# Editing a nanobody against a Methylopila DUF3168 protein

The starting design is a nanobody (VHH) that sits across the strands of its target, a DUF3168 domain-containing protein from an unclassified Methylopila. The structures and binding effects here all come from computation, so they are informed guesses and not measurements.

Target sequence, possibly a single domain: MSAELALQRHVVAALRSAPGVTSLVPATNIADEHGRPERFPAIRLGESASFPADLDESFHDLVSFDVVVWSASAGTGEAKTIAAAIRAALPVGIWRVPGLRHCRAKIAGQHVTRDAAKDTVRAVVAFDVVAQS

Starting nanobody: QVQLVESGGGLVQAGGSLRLSCAASGFTLSFRTPRWYRQAPGKEREWVAAIMSLSGRTYYADSVKGRFTISRDNAKNTVYLQMNSLKPEDTAVYYCNVKASFSPDSGSYYWGQGTQVTVSA

Numbering is sequential along each chain, with no antibody scheme applied. The binder's CDR2 lies on the target's strands, from F51 across to D66 and D128. CDR1 meets target loop residues G35 and E47, while CDR3 reaches target H34 and a helix bearing E4, L5 and Q8. Each mutant is made from the best design so far and compared with it.

## A50E

Does A50E damage binding to the target?

Prediction: It does, severely. Binder A50 in CDR2 rests against target F51, and with glutamate the nanobody has no reliable pose. A larger, charged group probably fits poorly beside that aromatic ring. The edit is dropped.

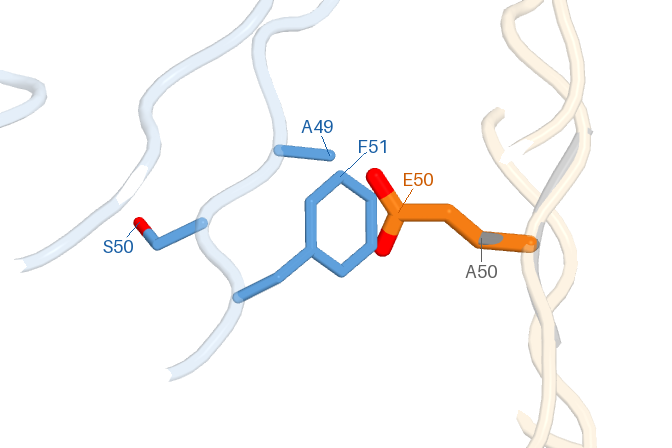
A50E, overlaid on the earlier pose near target A49, S50 and F51, with the old side chain gray, the new one orange and target residues blue. Here and below, any dashes link polar atoms that lie close in one sampled model; the discussion ignores those that don't recur across predictions.

## F102Y

Is the F102Y mutant a stronger or a weaker candidate?

Prediction: Neither; it seems equivalent. Both rings at this CDR3 position lean on target H34, and the added hydroxyl gains no partner. F102 stays.

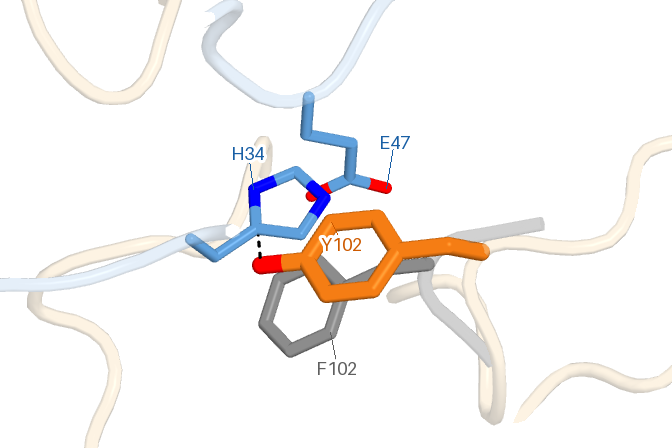
F102Y with target H34 and E47.

## R57I

Would switching to R57I improve our hit?

Prediction: No, it is a lateral change. Binder R57 in CDR2 touches target A108, hydrogen-bonds to its backbone and forms a salt bridge with target D128. Isoleucine keeps only the packing, which suggests the polar links add little net benefit. R57 stays.

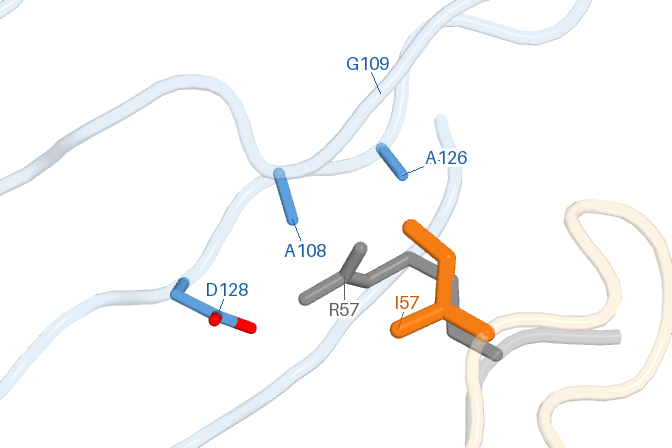
R57I with target A108, G109, A126 and D128.

## R57I+F102V

Would R57I+F102V lose grip on the target?

Prediction: No, its grip stays about the same. Isoleucine again gives up the polar links, valine still reaches target H34, and binder R35 gains a salt bridge to target E47. Neither edit is kept.

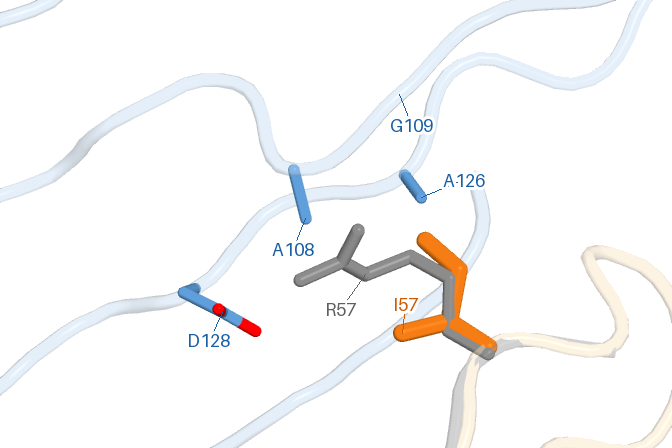
The R57I edit of this pair, with target A108 and D128.

## F31E+R32K

How does F31E+R32K affect affinity?

Prediction: Affinity increases. In CDR1, position 31 trades packing on target G35 for a glancing contact with H34. Where binder R32 only grazes target E47, lysine forms a salt bridge. Binder T33 adds a hydrogen bond to E47, and binder F102 now packs against it too. Closer engagement of this acidic loop residue may explain the gain, though neither edit is tested alone. Both are carried forward.

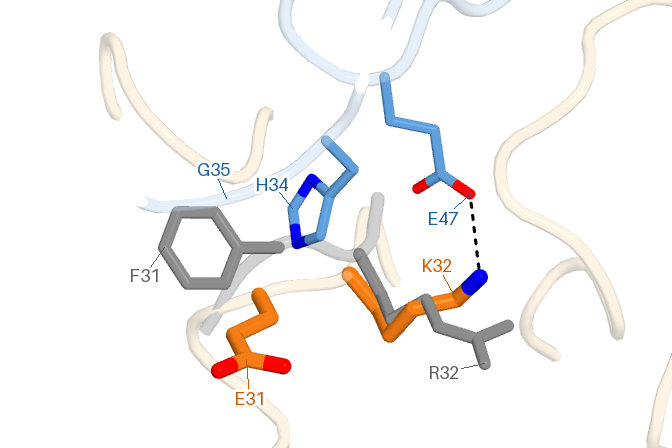
F31E+R32K with target H34, G35 and E47.

## S55A+R57W

Briefly, what does S55A+R57W do to binding?

Prediction: It impairs it greatly. Binder S55 in CDR2 hydrogen-bonds to target D66 through both backbone and side chain; alanine merely brushes the area. Tryptophan replaces arginine's polar links with packing on target A108, G109 and A126. The binder also loses K32's salt bridge and some packing by M52 and L54. The missing serine bonds are a plausible cause, but tryptophan's bulk could contribute. Both edits are dropped.

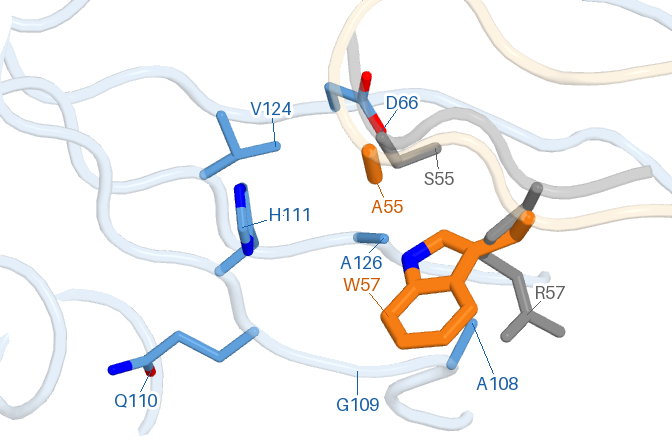
S55A+R57W with target D66, A108, G109, V124 and A126.

## F102Y on the F31E+R32K design

Does F102Y harm binding in this setting?

Prediction: It doesn't; binding is stable. Tyrosine keeps target H34 but loses phenylalanine's contact with E47, and binder L54 slips off target D66. These losses appear to cost little. F102 stays.

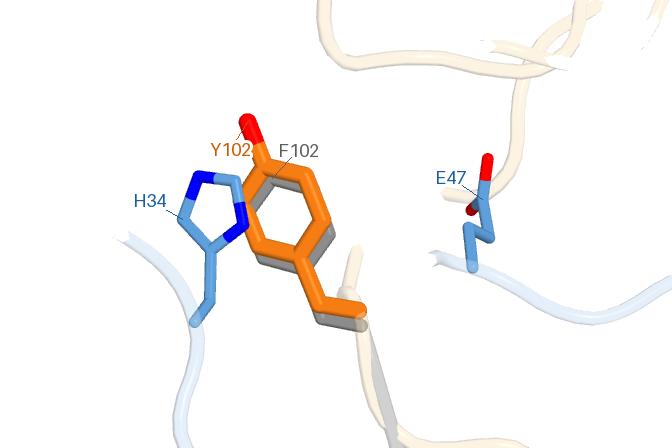
F102Y beside target H34 and E47.

## T33V

Does T33V make a stronger or a weaker candidate?

Prediction: Stronger, it seems. Valine resembles threonine in shape, with a methyl replacing the hydroxyl. This CDR1 position keeps its backbone hydrogen bond to target E47 and exchanges its side-chain bond for packing, while binder L54 settles against target G46. A nonpolar fit against the glutamate's carbon chain may suit this spot better. T33V is carried forward.

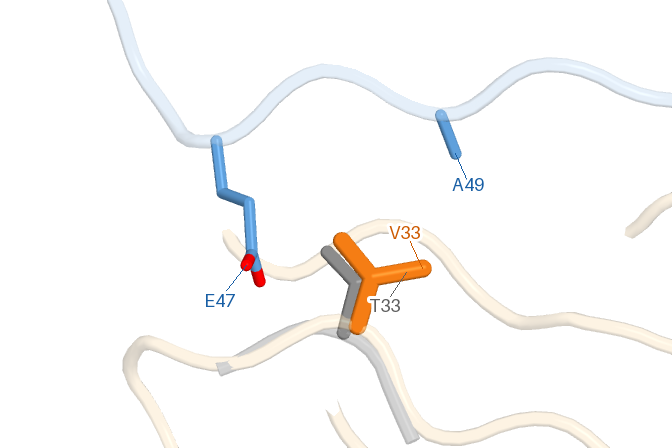
T33V with target E47 and A49.

## R57F

Would R57F improve on the best design so far?

Prediction: No, it is a sideways move. The ring covers target A108, G109 and A126, perhaps offsetting the lost hydrogen bond and salt bridge. R57 stays.

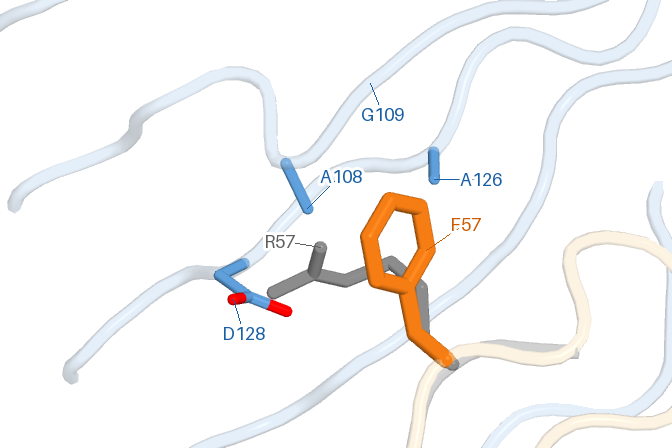
R57F with target A108, G109, A126 and D128.

## P104A

Would P104A loosen the nanobody's hold?

Prediction: No, the hold is much the same. Alanine in CDR3 meets the same target helix residues, E4, L5 and Q8, so proline's ring seems dispensable. Binder K99 replaces F102 in packing on target E47. P104 stays.

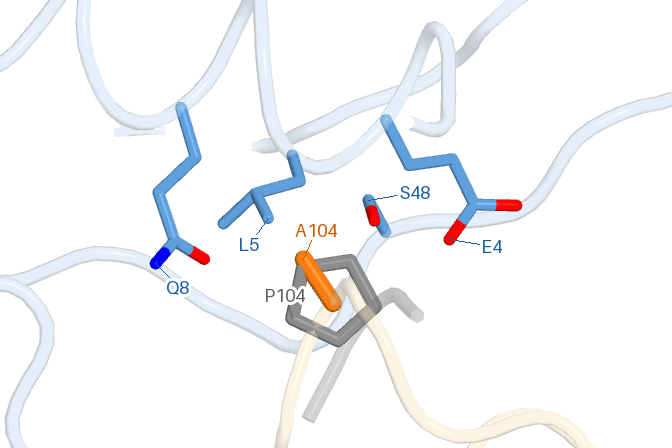
P104A with target E4, L5 and Q8.

## V33N

What effect does V33N have on affinity?

Prediction: Affinity decreases. Asparagine keeps the backbone bond to target E47 and adds a bond to that residue's backbone, but loses valine's packing. Binder M52 loses contact with target S48, and binder L54 with G46 and V68. Together with T33V, this suggests that nonpolar fit matters more here than an extra hydrogen bond. V33 stays.

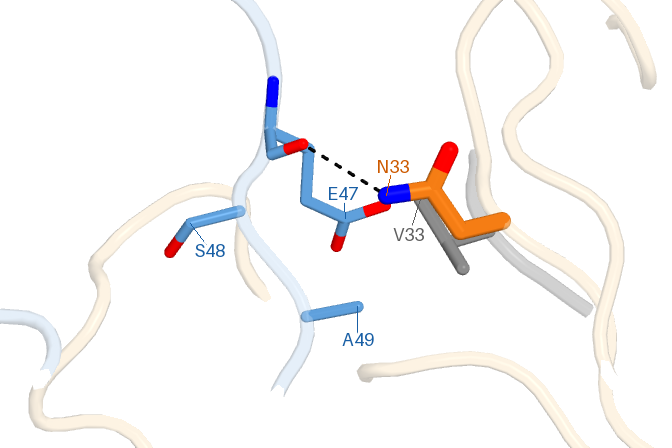
V33N with target E47, S48 and A49.

## R57V+Y59N

In short, what does R57V+Y59N mean for binding?

Prediction: No appreciable effect. Valine retains only the packing on target A108. At CDR2 position 59, asparagine keeps tyrosine's contact with target F51 and hydrogen bond to S64, but lets go of L62 and D128. Neither position now reaches target D128, so that residue appears nonessential. The pair is not kept.

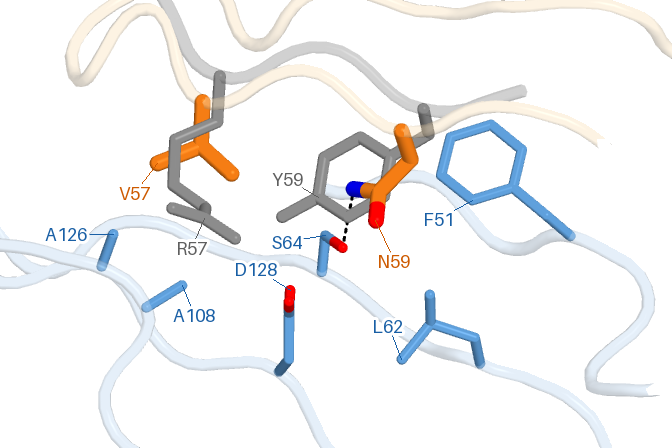
R57V+Y59N with target F51, L62, S64, A108 and D128.

## F102K

Does F102K damage binding?

Prediction: It doesn't; binding holds steady. Lysine touches target H34 but not E47. Binder K32 and V33 lose their polar links to target E47, while binder D105 gains a hydrogen bond to the backbone of target S2. The contacts do not readily explain why this balances out. F102 stays.

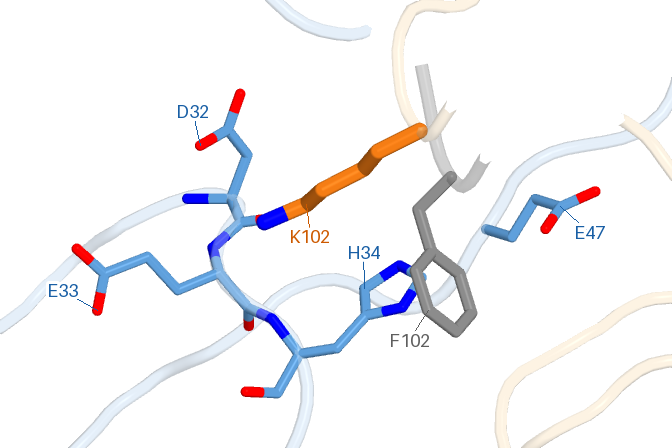
F102K with target D32, E33, H34 and E47.

## A50E+L54G

Is A50E+L54G a stronger or a weaker candidate?

Prediction: Much weaker, it seems. No dependable pose emerges. Glycine removes the CDR2 side chain that covers target G46, D66, V68 and V124, while glutamate replaces the alanine beside target F51. A50E alone already disrupts the starting design, so glycine's share is unknown. Both edits are dropped.

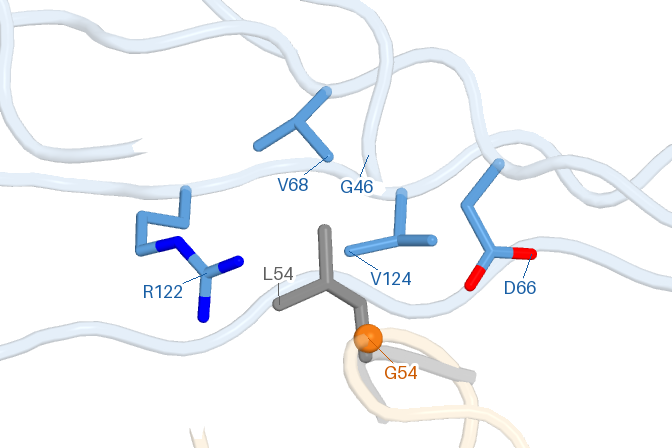
The L54G edit of this pair, with target G46, D66, V68 and V124.

## A50V+D105I

Would adopting A50V+D105I improve our hit?

Prediction: No, it is a setback. Valine still meets target F51, but isoleucine in CDR3 loses aspartate's contact with target L5 and finds no lasting partner. Binder W47 parts from target P52, and binder K32 loses its salt bridge. Crowding at position 50 would fit the A50E result, though either edit could be responsible. Neither is kept.

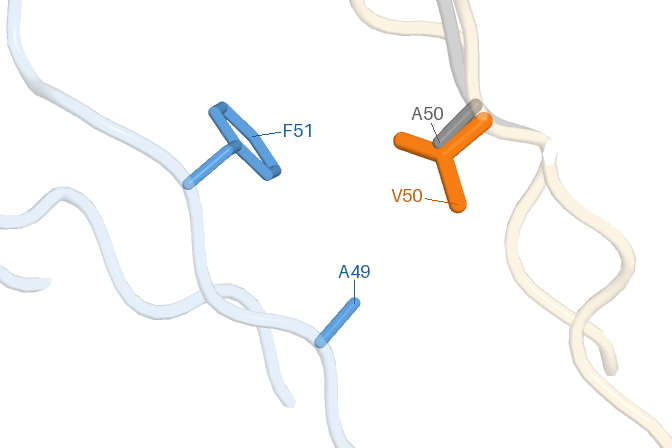
The A50V edit of this pair, with target A49 and F51.

## L54Y

Would the L54Y mutant lose grip?

Prediction: No, its grip tightens. Tyrosine keeps leucine's contacts with target G46, D66, V68 and V124 and adds a backbone hydrogen bond to D66. Binder K99 also packs on target E47. The broad ring probably fills this partly nonpolar patch better and seats CDR2 against the strand. L54Y is carried forward.

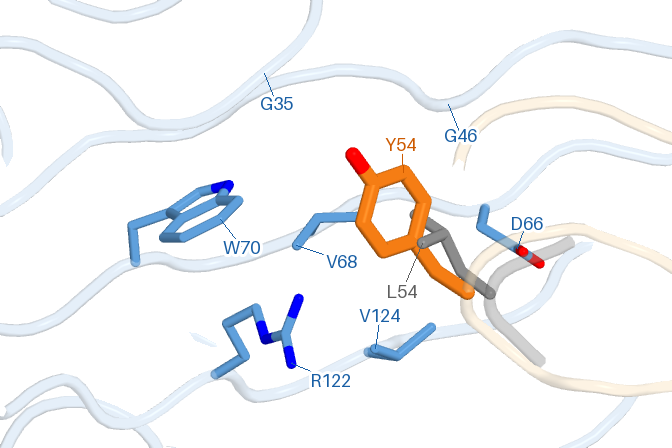
L54Y with target G46, D66, V68, W70 and V124.

## S101G+F102Y

How does S101G+F102Y affect affinity?

Prediction: There is no discernible effect. Serine and glycine at CDR3 position 101 both just skim target E47, and tyrosine again keeps H34 while losing E47. Binder K99 and D105 lose hydrogen bonds to target S48 and S2, respectively, at little apparent cost. The pair is not kept.

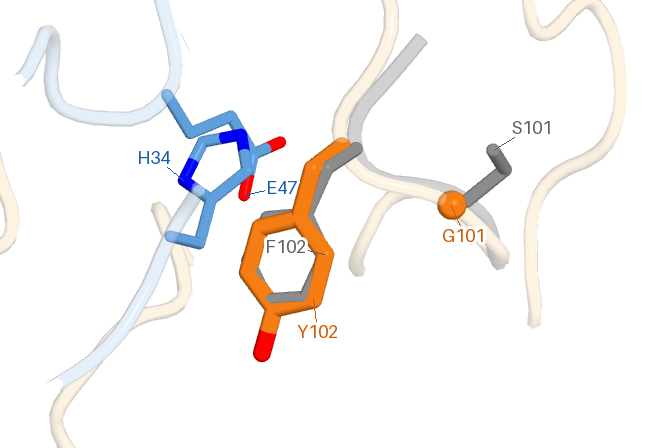
S101G+F102Y with target H34 and E47.

## The resulting design

The best design overall carries F31E+R32K+T33V+L54Y. Its modelled interface is confident, and it is predicted to bind far better than the starting design.

Final nanobody: QVQLVESGGGLVQAGGSLRLSCAASGFTLSEKVPRWYRQAPGKEREWVAAIMSYSGRTYYADSVKGRFTISRDNAKNTVYLQMNSLKPEDTAVYYCNVKASFSPDSGSYYWGQGTQVTVSA

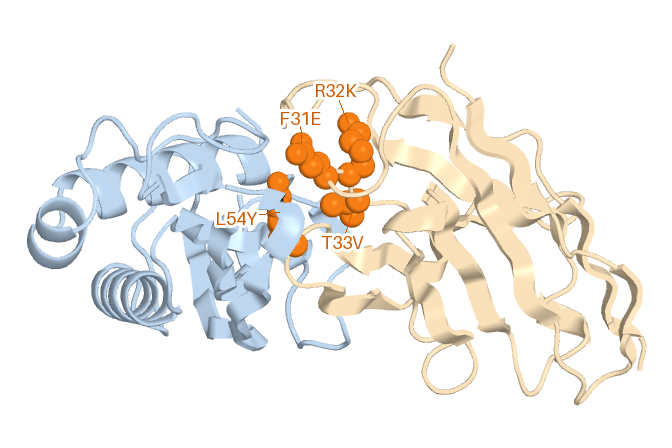
The final complex, with the target pale blue, the binder pale orange and side chains that differ from the start as orange spheres.

## What this target wants from a binder

The predictions favor a close CDR2 fit on the target's strands. Binder position 54 does best with aromatic tyrosine over target G46, D66, V68 and V124, next to S55 hydrogen-bonding to D66. Small A50 sits against target F51, supported by binder W47, M52 and Y59. At the target's E47 loop, the predictions favor nonpolar valine at binder position 33, with E31 and K32 taken as a pair.

Other binder positions look more permissive. Position 57 accepts isoleucine, valine or phenylalanine, 102 accepts aromatic, aliphatic or basic side chains, and 104 accepts alanine, all without predicted gain.

The predictions argue against glutamate at binder position 50 and asparagine at 33. They also disfavor S55A+R57W and A50V+D105I, although the individual edits in those pairs remain untested.